# Shaping a nanobody against a DUF559 domain protein

A glutamine on a helix of the DUF559 domain-containing protein from Robertkochia marina meets a nanobody in two ways, lying against its side chains and hydrogen bonding to its backbone. Around it, the site mixes hydrophobic and charged residues from helices and strands.

Target sequence: MWKGANQQTFLKARELRRHTTESESVMKTLLNSNQFKAYKFRYQHPLGIYIVDFYSHRLQLVIEVDGEYHNTKKQIEFDNKRTEFLEYHNLKVIRFSNRMVLNNIKQVELALRSLIENNFPSAL

Starting nanobody: QVQLQESGGGLVQPGGSLRLSCAASGDVSSINVMGWYRQSPGKQRELVATILVKGGIAHVYSVKGRFTISRENAKNAWYLQMNSLKPEDTGVYYCHARVGERGQSWGQGTQVTVSS

Here is the predicted structure of the unmutated complex.
Amino acid sequence: MWKGANQQTFLKARELRRHTTESESVMKTLLNSNQFKAYKFRYQHPLGIYIVDFYSHRLQLVIEVDGEYHNTKKQIEFDNKRTEFLEYHNLKVIRFSNRMVLNNIKQVELALRSLIENNFPSAL
Amino acid sequence: QVQLQESGGGLVQPGGSLRLSCAASGDVSSINVMGWYRQSPGKQRELVATILVKGGIAHVYSVKGRFTISRENAKNAWYLQMNSLKPEDTGVYYCHARVGERGQSWGQGTQVTVSS
């Protein structure tokens, strides 16, 4: 009786996890490309007790790829302490959806170039 | 070329709301990233929010949940709805567009002042 609803929920969760893994791989490839590699983005980087998807120390920039606006794959269940930590360390955070990264990576690239060019001109 | 014109800035009390507007003219079909930046006194200019042609949104973490970027394609315009304003939100707000591969366009800026 519940199997149909539970199966759909399970299949949806599986699909979301697969897209998250794929989108993080696509973003990692972009950040390792010639135009971004100098910023040394580190994948799944620890910041205190939290883990962020991508971090550049040089830029003080966190990039997160999230289907639900939150980084759910690291089991960061609550943003309160995480939010306080990021704000206290004055880190910039930009988030992209899994769909945007998988389907519109060129626009993601242009947004990142704009952010870097306009907030970190000496980093160019 | 793309020209941008901001409007909607002004003086507001803490906790208040303000809506900034950016109107684009010229070669608007080549815009692929739209956004808002701000510069507070004594600080570097910073991204506030950005919206992509395909609908992705990014926010600076300190404004999460208070500011919303949106666009109106029929008017070639995008907006920044600012709620629960704080004195630290005081600054000059610039609309921004990335145009093609290497082009950018900026508005002249609009002052937002949040004071008790």

All structures and binding outcomes here are computational estimates, and none has been measured. Numbering runs sequentially along each chain, without an antibody scheme. Residues belong to the nanobody unless identified as the target's. Each round modifies the parent sequence, the best design so far.

## CDR2 and CDR3 on either side of the site

Round 1 makes the CDR2 substitution I57->F, which ranks level with the parent sequence. Isoleucine only grazes target R95, whereas phenylalanine rests against target M100. Framework Y61 loses its packing against target R95, and R98 loses a hydrogen bond, perhaps offsetting the new hydrophobic contact. I57 stays.

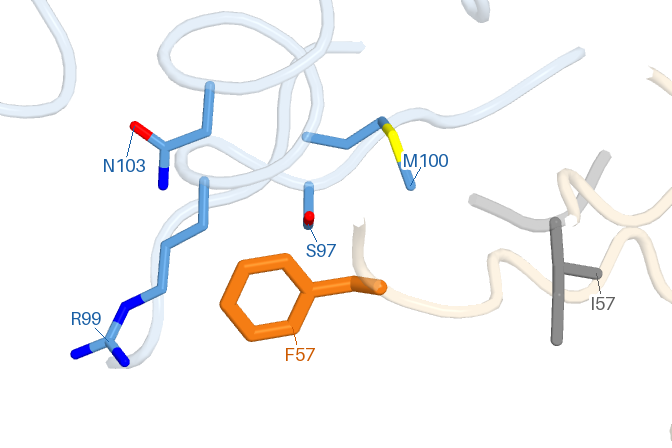
I57->F near target S97, R99, M100 and N103, with the old binder overlaid on the new pose, the old side chain gray, the new orange and target residues blue. Each close-up shows one of several predicted models, with close polar atoms joined by dashes; the text goes by what most predictions agree on, which may be fewer bonds.

Round 2 tries R98->Y in CDR3, and predicted binding is essentially unchanged. Arginine forms a salt bridge with target E117 and hydrogen bonds to target S114 and the L110 backbone. Tyrosine lies against target R113, S114 and E117, hydrogen bonding to the last. Losing the salt bridge may be balanced by relieving repulsion from target R113. R98 stays.

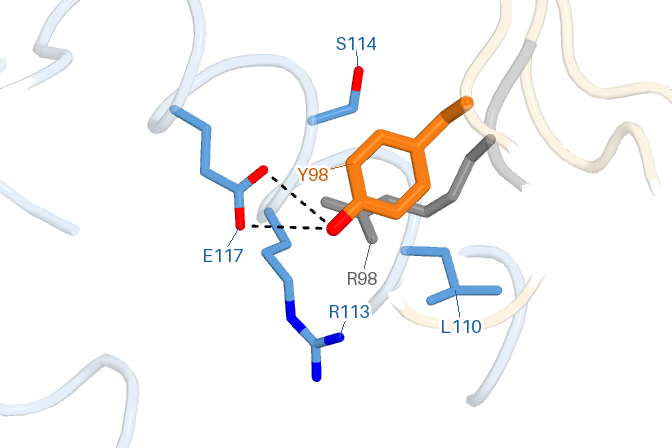
R98->Y beside target L110, R113, S114 and E117.

## CDR1 and CDR2 over the hydrophobic surface

In round 3, V33->I in CDR1 ranks lower and is dropped. Both side chains sit against L110 and A111 on the target helix, but R98 loses its hydrogen bond to the target L110 backbone. The extra carbon may crowd an already close fit.

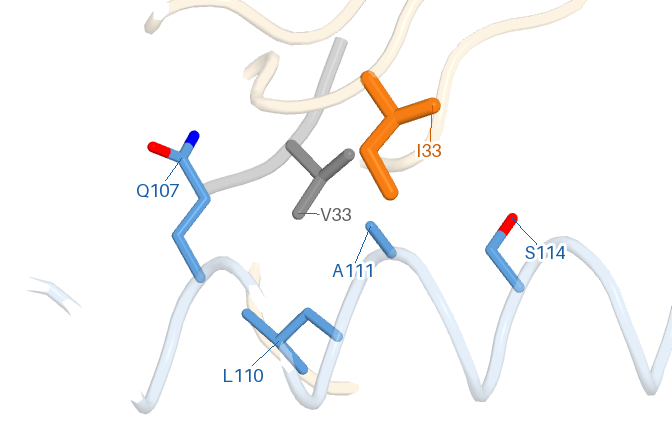
V33->I beside target Q107, L110, A111 and S114.

Round 4 introduces A58->V in CDR2, which is about equal by the score. Alanine touches target I94, while valine reaches target F96 and M100. Y61 meanwhile loses packing against target V93 and R95, so the larger residue seems simply to exchange contacts. A58 remains.

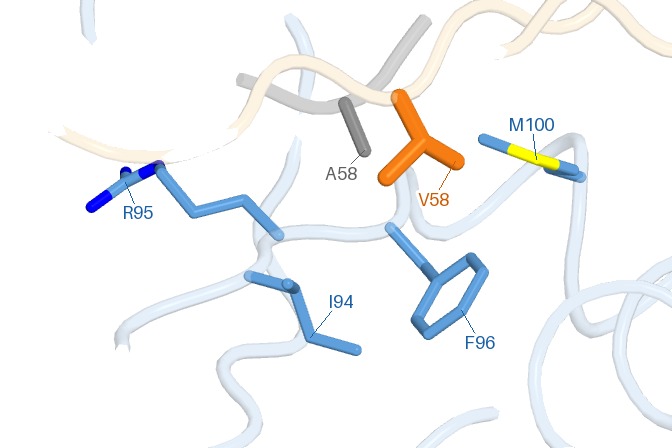
A58->V among target I94, R95, F96 and M100.

In round 5, V33->A is predicted to diminish binding sharply and is discarded. The variant cannot be placed reliably on the target, so its contacts are unknown. Alanine is probably too small to cover target L110 and A111 as valine does.

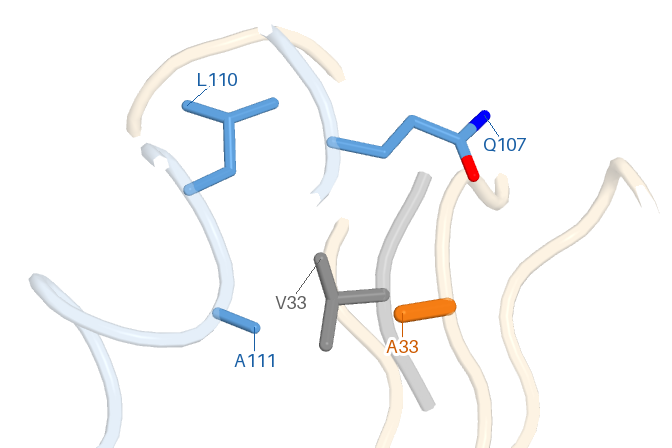
V33->A with target Q107, L110 and A111.

Round 6 makes I57->A, which ranks higher. The faint contact with target R95 disappears, and alanine finds no lasting partner. Elsewhere, K54 stops packing against target N104, and framework K64 no longer lies near the like charge of target R95. Trimming the side chain may let the loop settle differently, although direct contacts do not explain the gain. A57 enters the parent sequence.

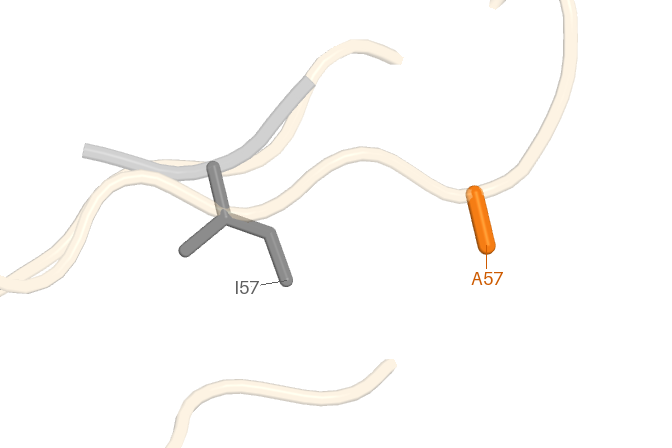
I57->A, with the old binder overlaid on the new pose.

## The loops around target N104 and Q107

Round 7 tests N32->S in CDR1, and the ranking hardly moves. Asparagine lies against target Q107 and L110, with its backbone hydrogen bonded to the glutamine. Serine only brushes them, suggesting that these contacts contribute little overall. N32 is retained.

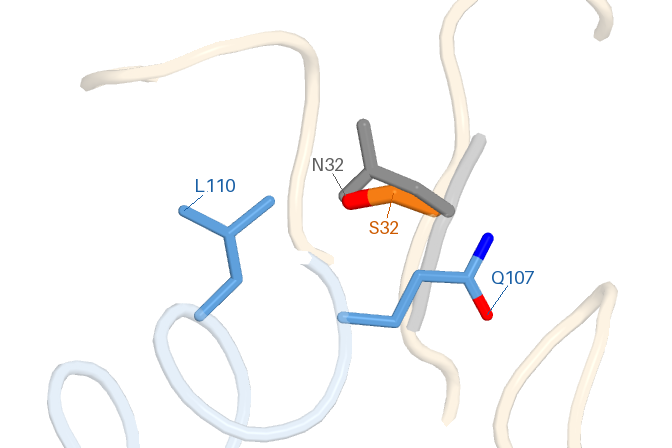
N32->S beside target Q107 and L110.

In round 8, G55->N in CDR2 is far inferior by the score. Glycine skims target N104, while asparagine makes no consistent contact. Hydrogen bonds from the K54 backbone to target Q107 and from framework Y37 to target N118 are lost. Glycine permits backbone angles that other residues resist, and this loop may need them. G55 stays.

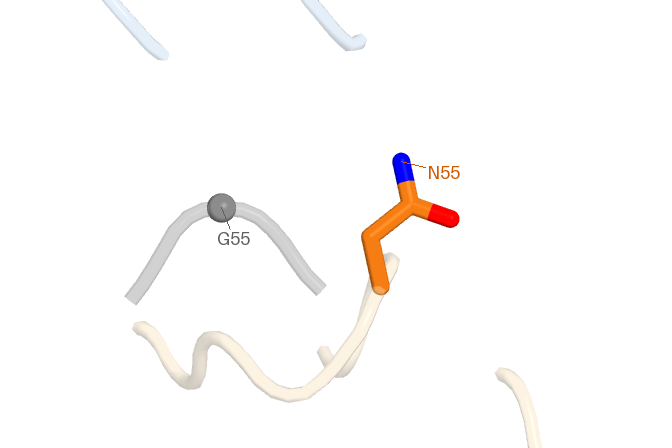
G55->N, with the old binder superimposed on the new pose.

## Along the target helix

Round 9 combines L52->H/R98->Y, and the pair ranks far lower. In the parent sequence, L52 of CDR2 nestles against target M100, Q107 and V108, while R98 pairs with target E117. The variant has no dependable modelled position. A polar histidine may suit the leucine's largely hydrophobic surroundings poorly, but this round alone cannot separate the substitutions. Neither is kept.

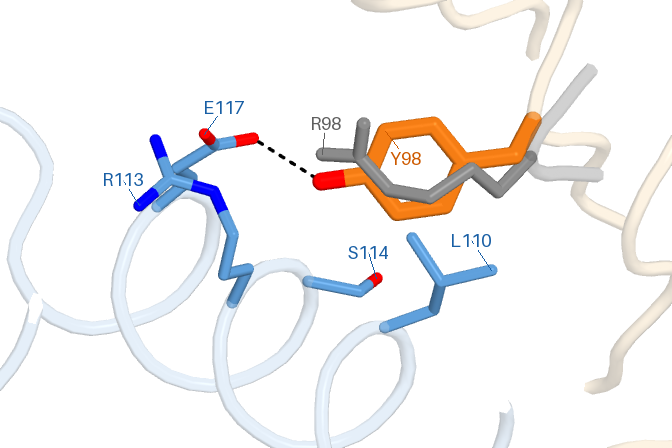
The R98->Y substitution of round 9, with target L110, R113, S114 and E117.

Round 10 applies R98->Y alone, which is predicted to diminish binding. Tyrosine lies along target L110, R113 and S114 and hydrogen bonds to target R113 and E117. Arginine's salt bridge is gone, as is the one between E101 and target R113. Since this substitution is neutral in round 2, the worth of the exchange appears to depend on the surrounding sequence. The milder loss here also implicates H52 in round 9. R98 remains.

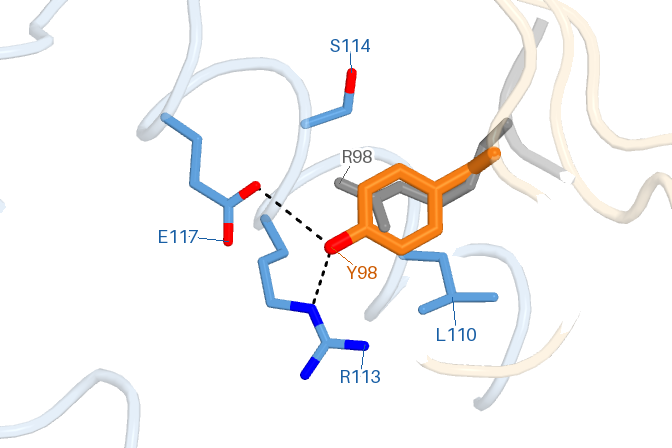
R98->Y against target L110, R113, S114 and E117.

In round 11, K54->R in CDR2 leaves predicted binding about the same. The backbone hydrogen bond to target Q107 survives, although packing against that residue and the bond to target N104 do not. This position may contribute chiefly through its main chain. K54 is retained.

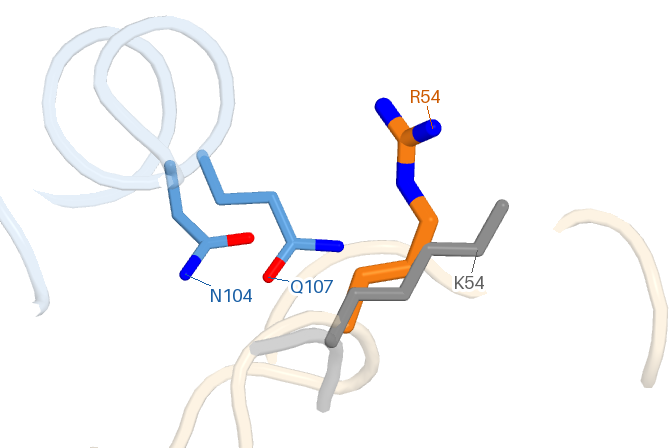
K54->R beside target N104 and Q107.

Round 12 makes L52->R, which ranks far lower and is rejected. Leucine's contacts with target M100, Q107 and V108 give way to a complex too uncertain to interpret. Burying a long, charged side chain there would probably be costly.

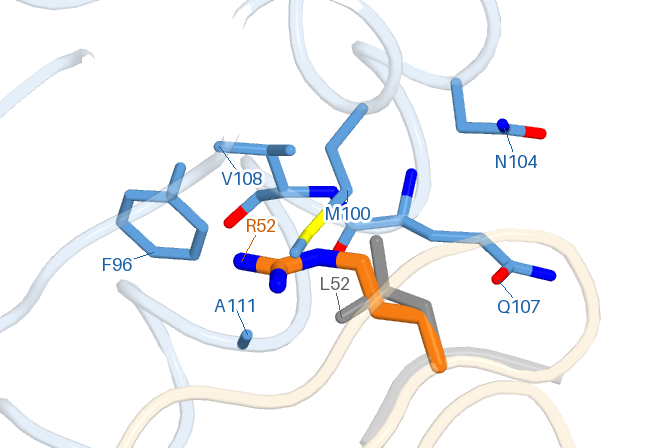
L52->R overlaid on the earlier design's pose, with target F96, M100, N104, Q107, V108 and A111.

Round 13 returns to V33->I, now alongside A57, and it is inferior by the score. Both residues touch target L110 and A111, so the contacts do not explain the loss. Together with rounds 3 and 5, the result suggests a space sized for valine, which stays.

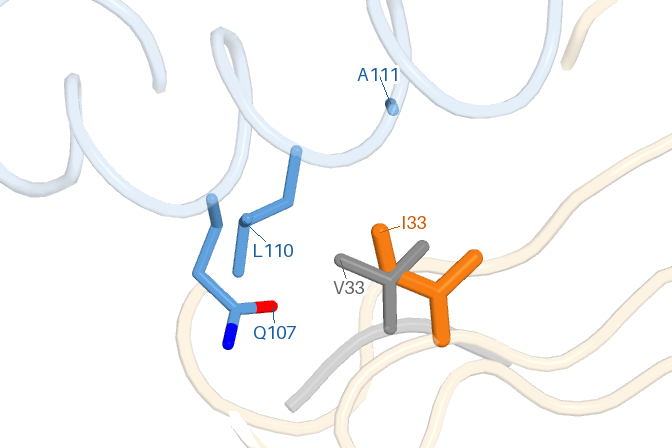
V33->I against target Q107, L110 and A111.

## CDR2 between the target strand and loop

In round 14, L52->Y/A58->L is predicted to diminish binding greatly. The original leucine and alanine both touch target M100, and no reliable arrangement emerges for their replacements. Enlarging both may overfill this region, though neither can be blamed individually. The parent sequence stands.

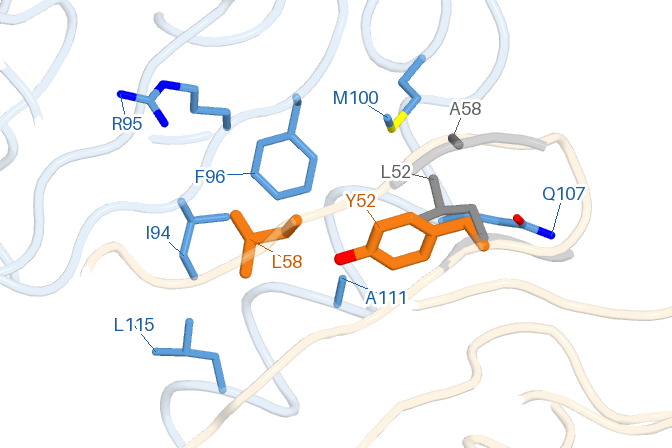
L52->Y/A58->L overlaid on the earlier design's pose, with target I94, R95, F96, M100, Q107, A111 and L115.

Round 15 introduces H59->Q, which is predicted to boost binding. Histidine scarcely reaches R95 on the target strand. Glutamine lies against it, and their backbones form a hydrogen bond, although Y37 loses its bond to target N118. The flexible side chain may let the main chains approach as paired strands do. Q59 is carried forward.

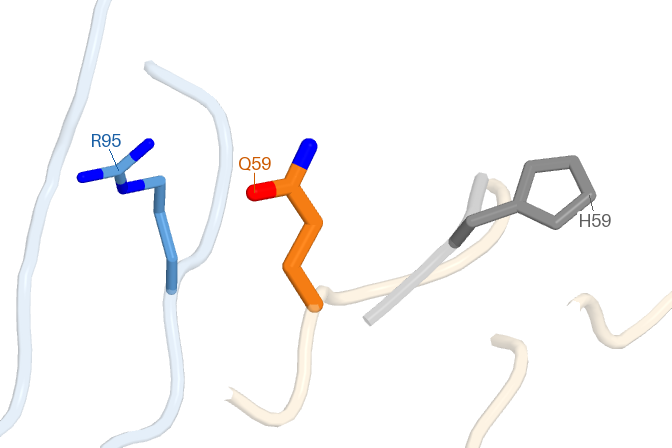
H59->Q beside target R95, with the old binder overlaid on the new pose.

In round 16, G55->R ranks far lower and is discarded. Glycine lightly touches target R99, M100, N104 and Q107, whereas arginine rests on target N104 and hydrogen bonds to it. However, Q59 loses its packing against target R95, and the K54 backbone loses its bond to target Q107. That bond also breaks in round 8, suggesting that a side chain at position 55 distorts the loop.

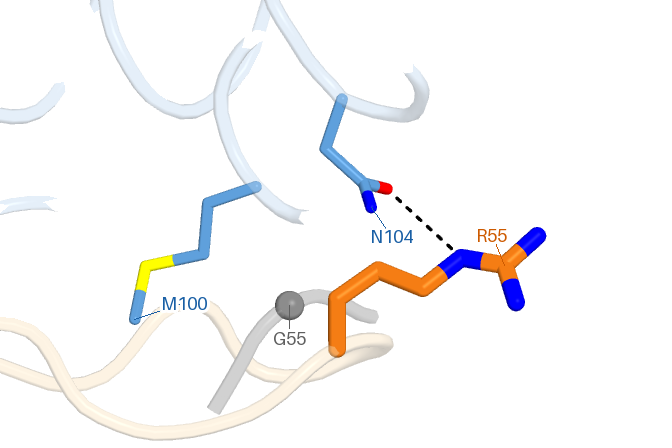
G55->R beside target M100 and N104.

## CDR3 at the charged face of the helix

Round 17 combines R98->Y/G103->R, and the pair is superior by the score. Tyrosine gives up arginine's salt bridge to target E117 and lies along target L110, R113 and S114, replacing repulsion from target R113 with a hydrogen bond. E101 trades its salt bridge with that arginine for a backbone hydrogen bond and gains packing against target K106, while Y37 gains a bond to target S114.

Neither glycine nor arginine at position 103 holds a steady target contact, so any effect is presumably indirect. Because neither substitution is tested alone on this parent sequence, the gain belongs to the pair, and both are kept.

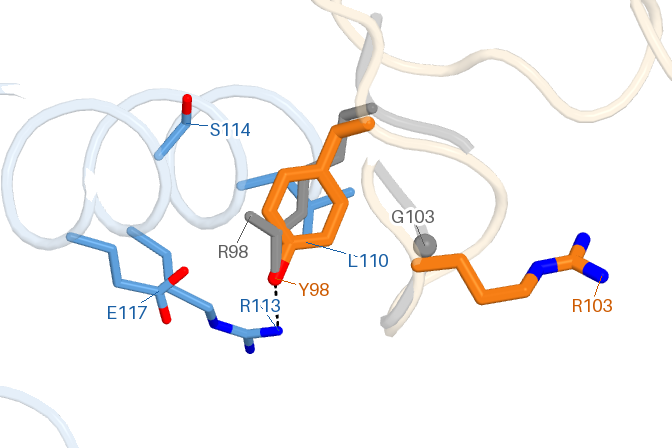
R98->Y/G103->R with target L110, R113, S114 and E117.

## The whole interface

The best design carries I57->A/H59->Q/R98->Y/G103->R. It ranks far higher than the starting nanobody, and its interface is predicted with confidence.

Final sequence: QVQLQESGGGLVQPGGSLRLSCAASGDVSSINVMGWYRQSPGKQRELVATILVKGGAAQVYSVKGRFTISRENAKNAWYLQMNSLKPEDTGVYYCHAYVGERRQSWGQGTQVTVSS

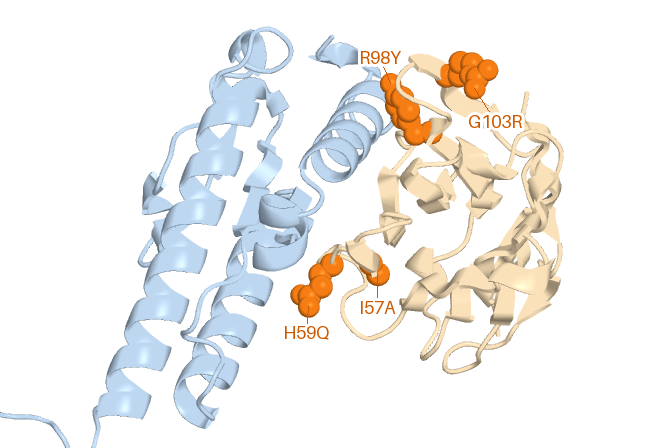
The whole final complex, with the target pale blue, the binder pale orange and side chains that differ from the start as orange spheres.

The predictions favor closely fitted aliphatic side chains at the center: V33 against target L110 and A111, and L52 against target M100, Q107 and V108. They also favor a CDR2 that offers its backbone to the target, with V53 and K54 bonding to target Q107 and a glutamine at 59 pairing with target R95. That loop fares best with glycine at 55 and a small residue at 57, while positions 32, 54 and 58 tolerate the conservative single substitutions tried.

Around this center, the modelled framework places Y61 on the target strand, E46 opposite target K92, and Y37 and W106 against target N118. In CDR3, acidic E101 pairs with target K106, and tyrosine at 98 is favored only in the design that also holds Q59 and R103. The predictions argue against resizing V33, replacing G55, putting a charged or polar residue at 52, or enlarging 52 and 58 together.